# Reading an antibody interface on a phage tail fibre assembly protein

The surface covered here belongs to a phage tail fibre assembly protein from Enterobacterales. It spans a helical face, where charged and hydrophobic side chains sit together, and a proline-rich stretch at the C-terminus. The binder is an antibody Fv. Every structure and outcome below comes from computation, with no measured affinity behind it.

Target sequence: MNKIYFSQDPVGFYIEGVSAVPSNAIEVSADIYNEFAGVAWPDGKVLGADDSGYPTWIDAPPPSHDELIAQAEAEKQRLIDETNVWINGQQWPSKLALGRLSEDEKAQFNEWLDYLDAVSAVDTSTAPDIEWPTPPEQPAS

Starting Fv: VH: QVQLQESGPGLVKPSQTLSLTCSFSGFSLSEFGAGVGWIRQPSGKGLEWLAHIYWDGDTNYNPSLKSRLTISKDTSKNQVSLKITSVTAADTAVYFCARTRFFFSKLDSWGQGTLVTVSS VL: DIQMTQSTSSLSASVGDRVTITCRASQSVGQRLNWYQQKPGKAVKLLIEWAKKLGSGVPSRFSGSGSGTDYTLTISSLQQEDFATYFCQQDYSYPYTFGQGTKLEIK

Backbone model:
Amino acid sequence: MNKIYFSQDPVGFYIEGVSAVPSNAIEVSADIYNEFAGVAWPDGKVLGADDSGYPTWIDAPPPSHDELIAQAEAEKQRLIDETNVWINGQQWPSKLALGRLSEDEKAQFNEWLDYLDAVSAVDTSTAPDIEWPTPPEQPAS
Amino acid sequence: QVQLQESGPGLVKPSQTLSLTCSFSGFSLSEFGAGVGWIRQPSGKGLEWLAHIYWDGDTNYNPSLKSRLTISKDTSKNQVSLKITSVTAADTAVYFCARTRFFFSKLDSWGQGTLVTVSS
Amino acid sequence: DIQMTQSTSSLSASVGDRVTITCRASQSVGQRLNWYQQKPGKAVKLLIEWAKKLGSGVPSRFSGSGSGTDYTLTISSLQQEDFATYFCQQDYSYPYTFGQGTKLEIK
């Protein structure tokens, strides 16, 4: 039976003979290990240590500014991708190329292109305080 | 005119499977971007989103209930079904179906709801 | 899960009043925020989508505002038919959670 250790810095579990055990680590039971390792973290929590140095769930730290920017960049890309799926699902580019767009469809296509331009121009460095553009109204089916 | 109507049992015993049907008109799940979602409301409490299904068969579930939920559609009948397995008293609620859409996930037309009581 | 909090569960007002209902999200929801009206015996009605866009057929006395975590629904001059329960909802990430509701009652 390999001994199992828990360290509060660097936070984590270390198995004797598998990984280098930090000098400040304490031995923990397999039951404690199985309570935390290999399980989904509770919502809003991360692995940490209690006052005795034993593993416990603690509140996740707030996202860093870099993490908030990354979240905003992902949302921006998602809006761009979903807008393109919507435009192509309407077949507006193909209909325009073949002269098959009605005047109402041309107006809608332009509104969606304006929206796409506005989303593409969003400055995500101001995350999380971003004013996302409002999409055009969906056409009545 | 978009209309949705829920149907299902009024009373279900604990541990049984709850089956609900949403019948709708005024739109079709053959239409690009169309979808139907399910929401419930326990008596005197707030609304809880359960699941949705889109025209292309893509589904999403409330993670806290995902192991017990199954949503499916029958496009030709304009019907969407929801099953909840292993019900308990906590599943007692009014159940609503509503139209949603890809990209615009708001719930823009709702049924009137159907009460389901889970009681021994 | 993103928690949606409506700080007031019940609000009393008179016809003609300006009413503001607030909704706070536990994290930014990117203006993916909807408002719904519920009356007993009636189908739930979408009022506002994308934080500030009016739903189809919704009177102009309703307006929405906010960004990030803080959102408001405003009724500029309350009418008799506006006495109802109002819910906010985020559709940013699953599950699409709702606020607990704000019941607007006659004073």

H: and L: mark the binder's heavy and light chains, and unprefixed residue numbers belong to the target. Numbering is sequential along each chain, not by an antibody scheme. Each mutant is built from and compared with the baseline, the best design so far.

## 1. Tyrosine in place of L:Arg32

Following this CDR-L1 edit, predicted affinity turns out far lower. L:Arg32 forms salt bridges with Glu75 and Glu82, despite the positive Arg78 nearby. The mutant cannot be placed reliably, but a neutral ring cannot supply that charge pairing, which probably explains the drop. Arginine stays.

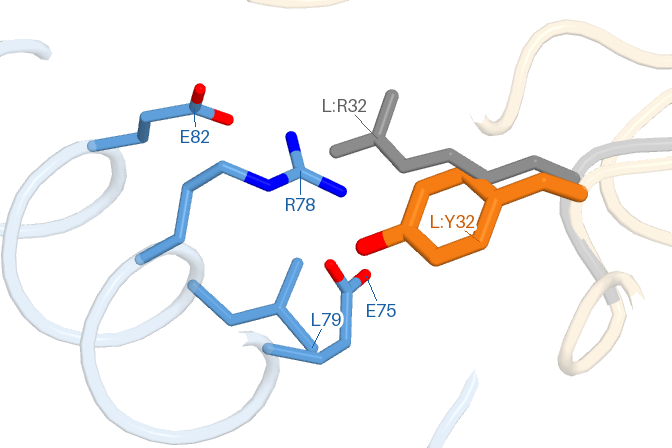
Tyrosine (orange) in place of L:Arg32 (gray), laid onto the earlier pose, with the target's Glu75, Arg78 and Glu82 in blue. In every panel, a dashed line is a polar contact in that particular model; a bond that most other predictions lack is treated as absent in the text.

## 2. Isoleucine in place of H:Phe103

The binder with this CDR-H3 edit is predicted to underperform the baseline. The phenylalanine rests against Glu82, Trp112, Tyr115 and Pro135. Isoleucine is also hydrophobic, but its branched shape may fit poorly here; without a trustworthy pose, that remains a guess. The edit is dropped.

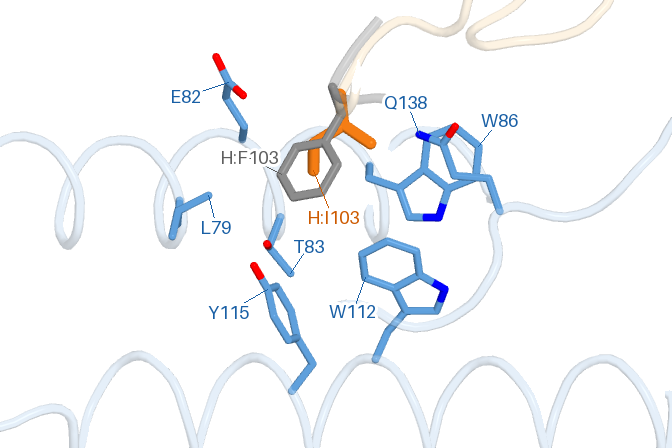
Isoleucine in place of H:Phe103, among target residues including Glu82, Trp112 and Tyr115.

## 3. Leucine in place of H:Arg101

After this CDR-H3 edit, the complex is computed to be much less stable. H:Arg101 lies against Gln138 and hydrogen-bonds to it. Leucine is shorter and has no polar group, so it likely loosens the hold on the target's tail, though its placement is uncertain. The baseline stands.

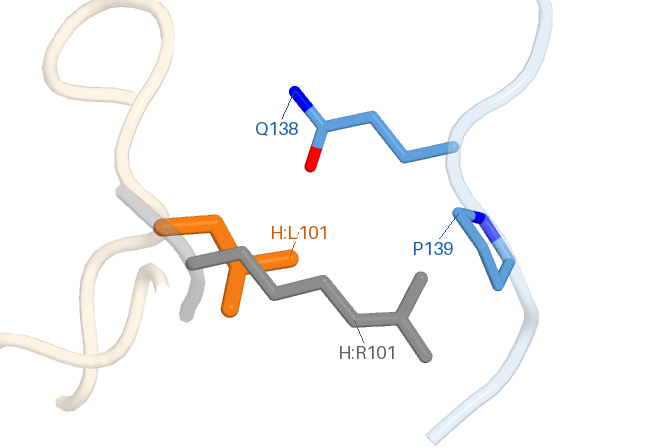
Leucine in place of H:Arg101, beside the target's Gln138 and Pro139.

## 4. Tyrosine in place of L:Ser28

Carrying this CDR-L1 edit, the binder forms a stronger predicted interaction than the baseline. Serine only grazes Pro128, whereas tyrosine leans on Gln71 and hydrogen-bonds to Trp132. Its reach apparently lets it link the helix with the C-terminal stretch.

Elsewhere, the H:Phe102 backbone gains a hydrogen bond to Gln138, while H:Phe103 loses touch with Tyr115 and Pro135, so the effect may not be purely local. L:Tyr28 is carried forward.

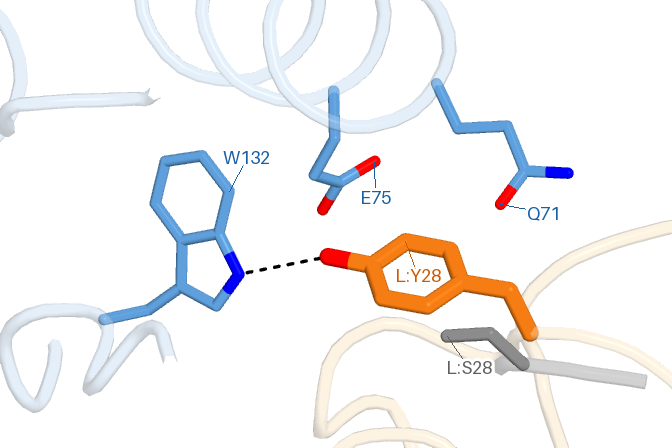
Tyrosine in place of L:Ser28 near Gln71, Glu75 and Trp132, with the old binder laid onto the new pose.

## 5. Glycine in place of L:Asp91

With this CDR-L3 edit, the prediction is that the binder plausibly binds about the same. Aspartate and glycine each just brush Arg78, so there seems little to lose. H:Phe103 regains Tyr115 and Pro135 but leaves Thr83, with no evident net benefit. The baseline keeps its aspartate.

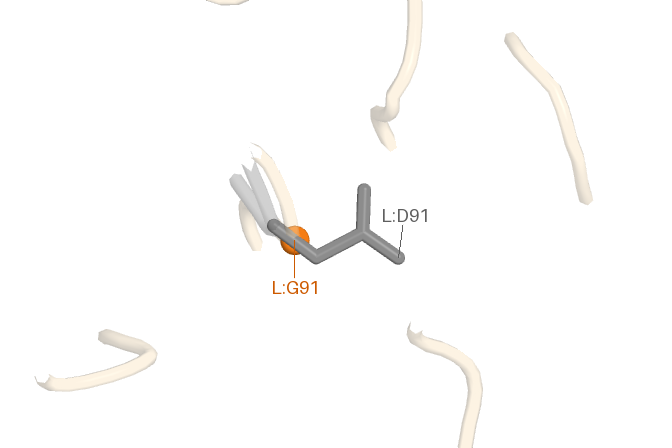
Glycine in place of L:Asp91, with no target residue near enough to draw.

## 6. Glutamine in place of H:Phe32, aspartate in place of L:Lys53

Following these edits, modelled affinity is far lower. In the baseline, H:Phe32 of CDR-H1 covers Val85, Trp86 and Gly89. L:Lys53 of CDR-L2 forms a salt bridge with Glu137 and hydrogen-bonds to the backbone of Pro135 and Pro136.

Glutamine would put a polar group on a greasy patch, and aspartate would set acid against acid. Either could hurt, but the mutant has no dependable pose and neither edit is tested alone. Both are discarded.

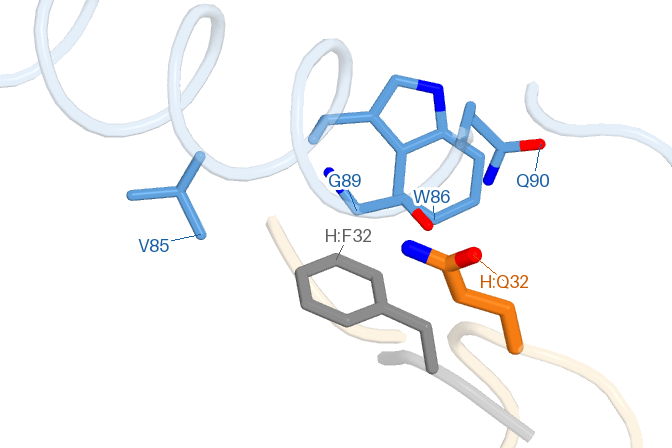
Glutamine in place of H:Phe32, with the target's Val85, Trp86, Gly89 and Gln90.

## 7. Serine in place of L:Gly30

The binder with this CDR-L1 edit is expected to outbind the baseline. Glycine makes only glancing contact with Glu75 and Trp132, while serine settles against Glu75. A small polar side chain seems well suited to filling space beside a carboxylate. L:Ser30 joins the baseline.

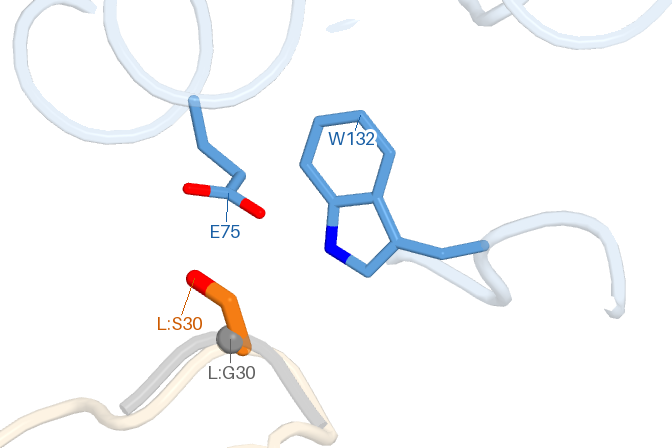
Serine in place of L:Gly30, next to the target's Glu75 and Trp132.

## 8. Phenylalanine in place of L:Tyr28, asparagine in place of L:Arg32

After these CDR-L1 edits, the predicted complex is much less stable. No reliable pose emerges, so we can only reason from the old contacts. Phenylalanine lacks the hydroxyl for bonding to Trp132, and asparagine lacks the charge for pairing with Glu75 and Glu82. Mutant 1 makes the lost arginine a natural suspect, although the effects cannot be separated here. Neither edit is kept.

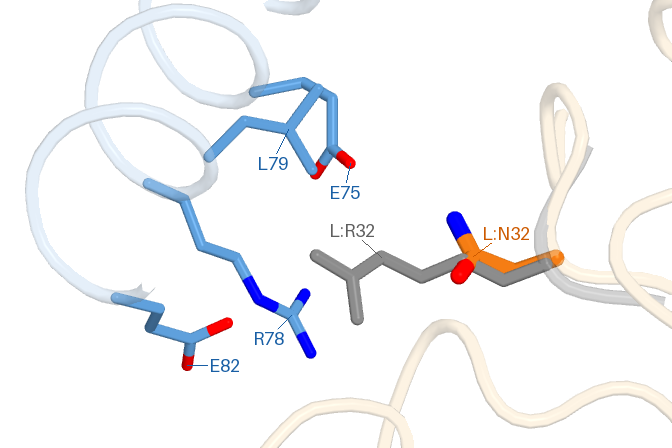
Asparagine in place of L:Arg32, laid onto the earlier pose beside Glu75, Arg78, Leu79 and Glu82.

## 9. Proline in place of H:Phe103

Carrying this edit, the binder makes a stronger modelled interaction than the baseline. By now the phenylalanine touches Leu79, Glu82, Thr83 and Trp112; the much smaller proline sits against Glu82 and Trp86. Its neighbour H:Phe102 also reaches Trp86, and H:Arg99 gains a hydrogen bond to Ser141, though H:Arg101 loses its bond to the Gln138 backbone.

Proline restricts the backbone and may hold CDR-H3 in a useful shape, something isoleucine would not do in the same way. H:Pro103 is adopted.

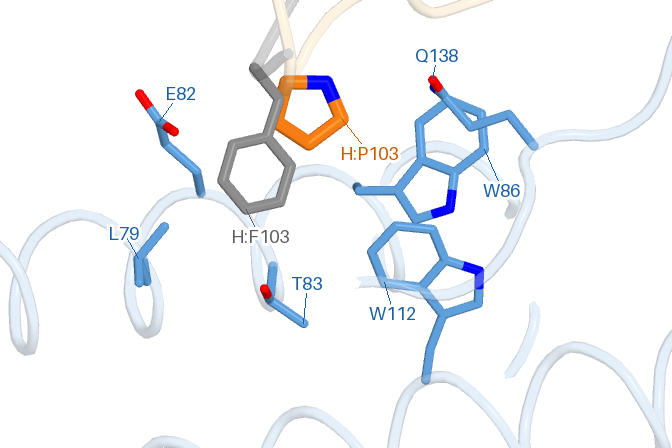
Proline in place of H:Phe103, with target residues including Leu79, Glu82, Trp86 and Trp112.

## 10. Tryptophan in place of H:Tyr54, serine in place of L:Asp91

With both edits, the binder plausibly binds better, going by the prediction. Neither aromatic residue at H:54, in CDR-H2, keeps any consistent contact with the target. Nor does L:Asp91 in this baseline, and serine merely skims Arg78.

The visible gains are in CDR-L1. L:Tyr28, which has drifted to Leu68 and Pro128, returns to Gln71 and Trp132, and L:Ser30 hydrogen-bonds to Glu75. The edited residues' own contacts do not explain the result, and they go forward as a pair.

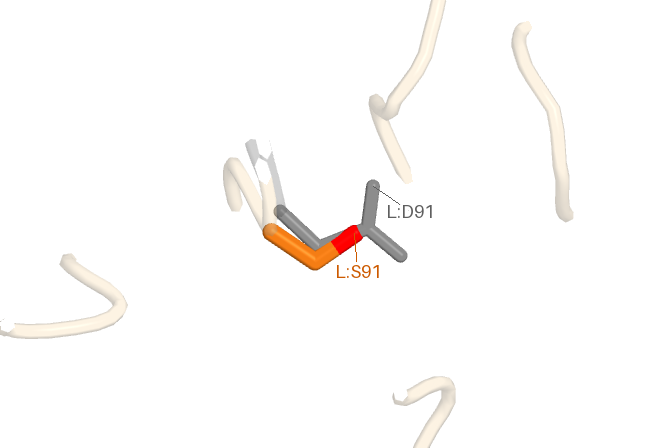
Serine in place of L:Asp91, with no target residue close enough to show.

## 11. Leucine in place of L:Tyr28

Following this edit, computed affinity is essentially unchanged. Leucine gives up Gln71 and the hydrogen bond to Trp132, resting on Pro128 instead. L:Ser30 meanwhile trades its hydrogen bond to Glu75 for contact with Trp132. The new packing may offset the losses, suggesting that this position has more than one way to use a bulky side chain. Tyrosine stays.

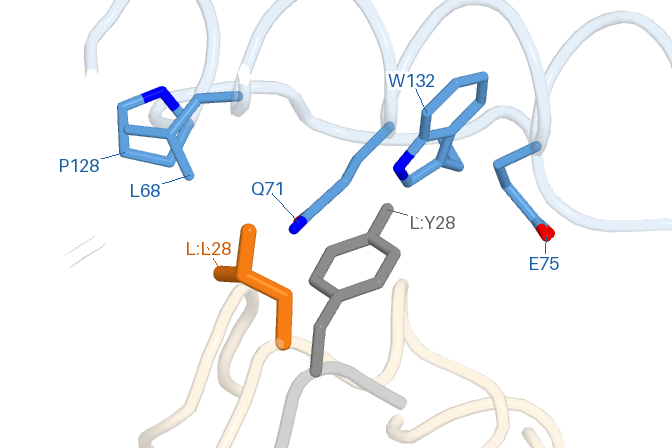
Leucine in place of L:Tyr28, with target residues including Gln71, Pro128 and Trp132.

## 12. Glutamate in place of L:Arg32

The binder with this charge reversal is predicted to fall far short of the baseline. Glutamate does form a salt bridge with Arg78, but it forfeits those with Glu75 and Glu82 and brings its negative charge close to Glu75. Together with the tyrosine and asparagine mutants, this suggests that the acids set the site's preference, outweighing the arginine between them. L:Arg32 is retained.

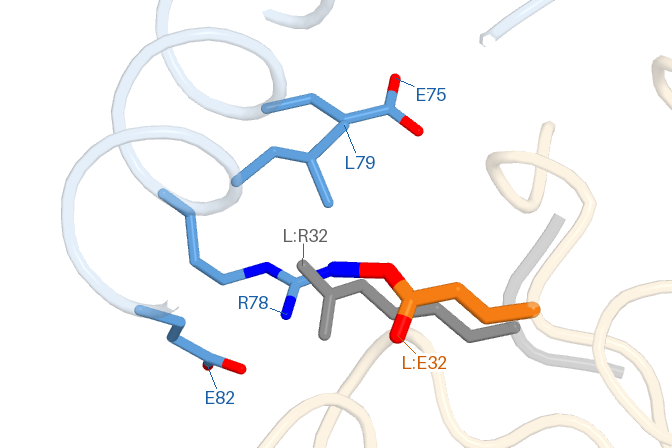
Glutamate in place of L:Arg32, facing the target's Glu75, Arg78, Leu79 and Glu82.

## 13. Asparagine in place of H:Lys106

After this CDR-H3 edit, the modelled complex is far less stable. Lysine hydrogen-bonds to Gln138, whereas asparagine makes no lasting contact, presumably because it is too short. L:Tyr28 also loses its packing against Gln71, and L:Trp50 against Trp132, so the cost may be spread across the interface. The lysine remains.

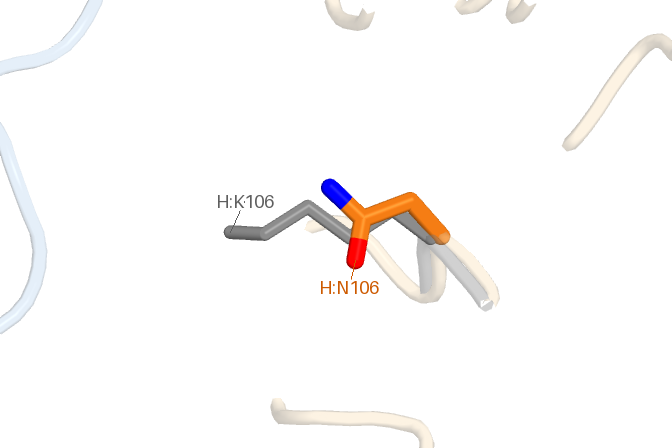
Asparagine in place of H:Lys106, with the old binder laid onto the new pose and no target residue near enough to draw.

## 14. Tyrosine in place of H:Pro103

Carrying this edit, the binder forms a weaker predicted interaction than the baseline. Tyrosine keeps proline's contact with Glu82, and its backbone hydrogen-bonds to Gln138. However, H:Phe102 loses both its own backbone bond to Gln138 and its contact with Glu82. That fits the idea that proline helps position its neighbour, and proline is kept.

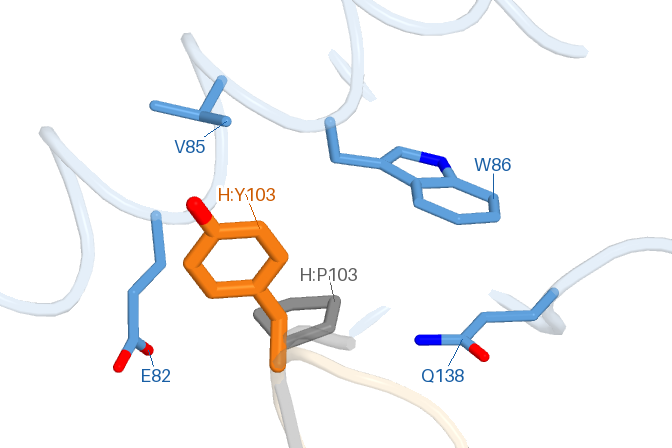
Tyrosine in place of H:Pro103, with the target's Glu82, Val85, Trp86 and Gln138.

## The best design and what the target wants

Mutant 10 is the best overall, with far better predicted binding than the start. It carries H:Trp54, H:Pro103, L:Tyr28, L:Ser30 and L:Ser91.

Final Fv: VH: QVQLQESGPGLVKPSQTLSLTCSFSGFSLSEFGAGVGWIRQPSGKGLEWLAHIWWDGDTNYNPSLKSRLTISKDTSKNQVSLKITSVTAADTAVYFCARTRFPFSKLDSWGQGTLVTVSS VL: DIQMTQSTSSLSASVGDRVTITCRASQYVSQRLNWYQQKPGKAVKLLIEWAKKLGSGVPSRFSGSGSGTDYTLTISSLQQEDFATYFCQQSYSYPYTFGQGTKLEIK

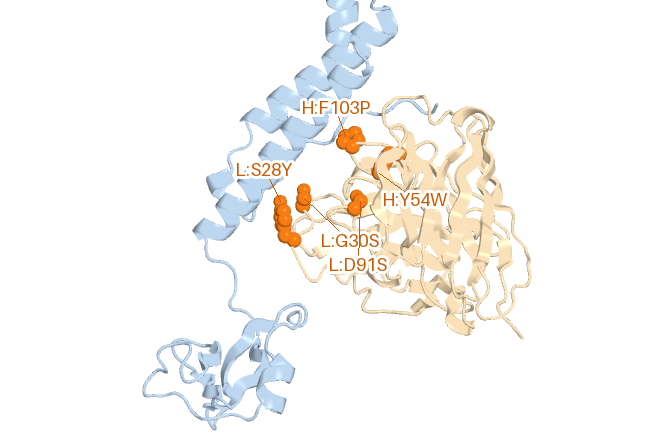
The whole final complex, with the target pale blue, the binder pale orange and side chains that differ from the start as orange spheres.

On the helical face, the predictions favor a long, positive side chain at L:32, where arginine pairs with Glu75 and Glu82. They also favor a small hydroxyl at L:30 and bulk at L:28, where tyrosine and leucine do about equally well. H:Phe32 and H:Phe102 cover the hydrophobic Val85 and Trp86, with proline the preferred residue among those tried at H:103.

Along the C-terminal stretch, they favor long, basic hydrogen-bond donors: H:Arg101 and H:Lys106 at Gln138, and probably L:Lys53 at Glu137. L:Trp50 and H:Phe104 lay aromatic rings against Pro135, and L:Lys52 pairs with Glu131, though these positions are never varied. H:Trp54 and L:Ser91 are supported only together.

The predictions argue against neutral or acidic residues at L:32, shorter uncharged ones at H:101 and H:106, isoleucine or tyrosine at H:103, and a polar H:32 combined with an acidic L:53.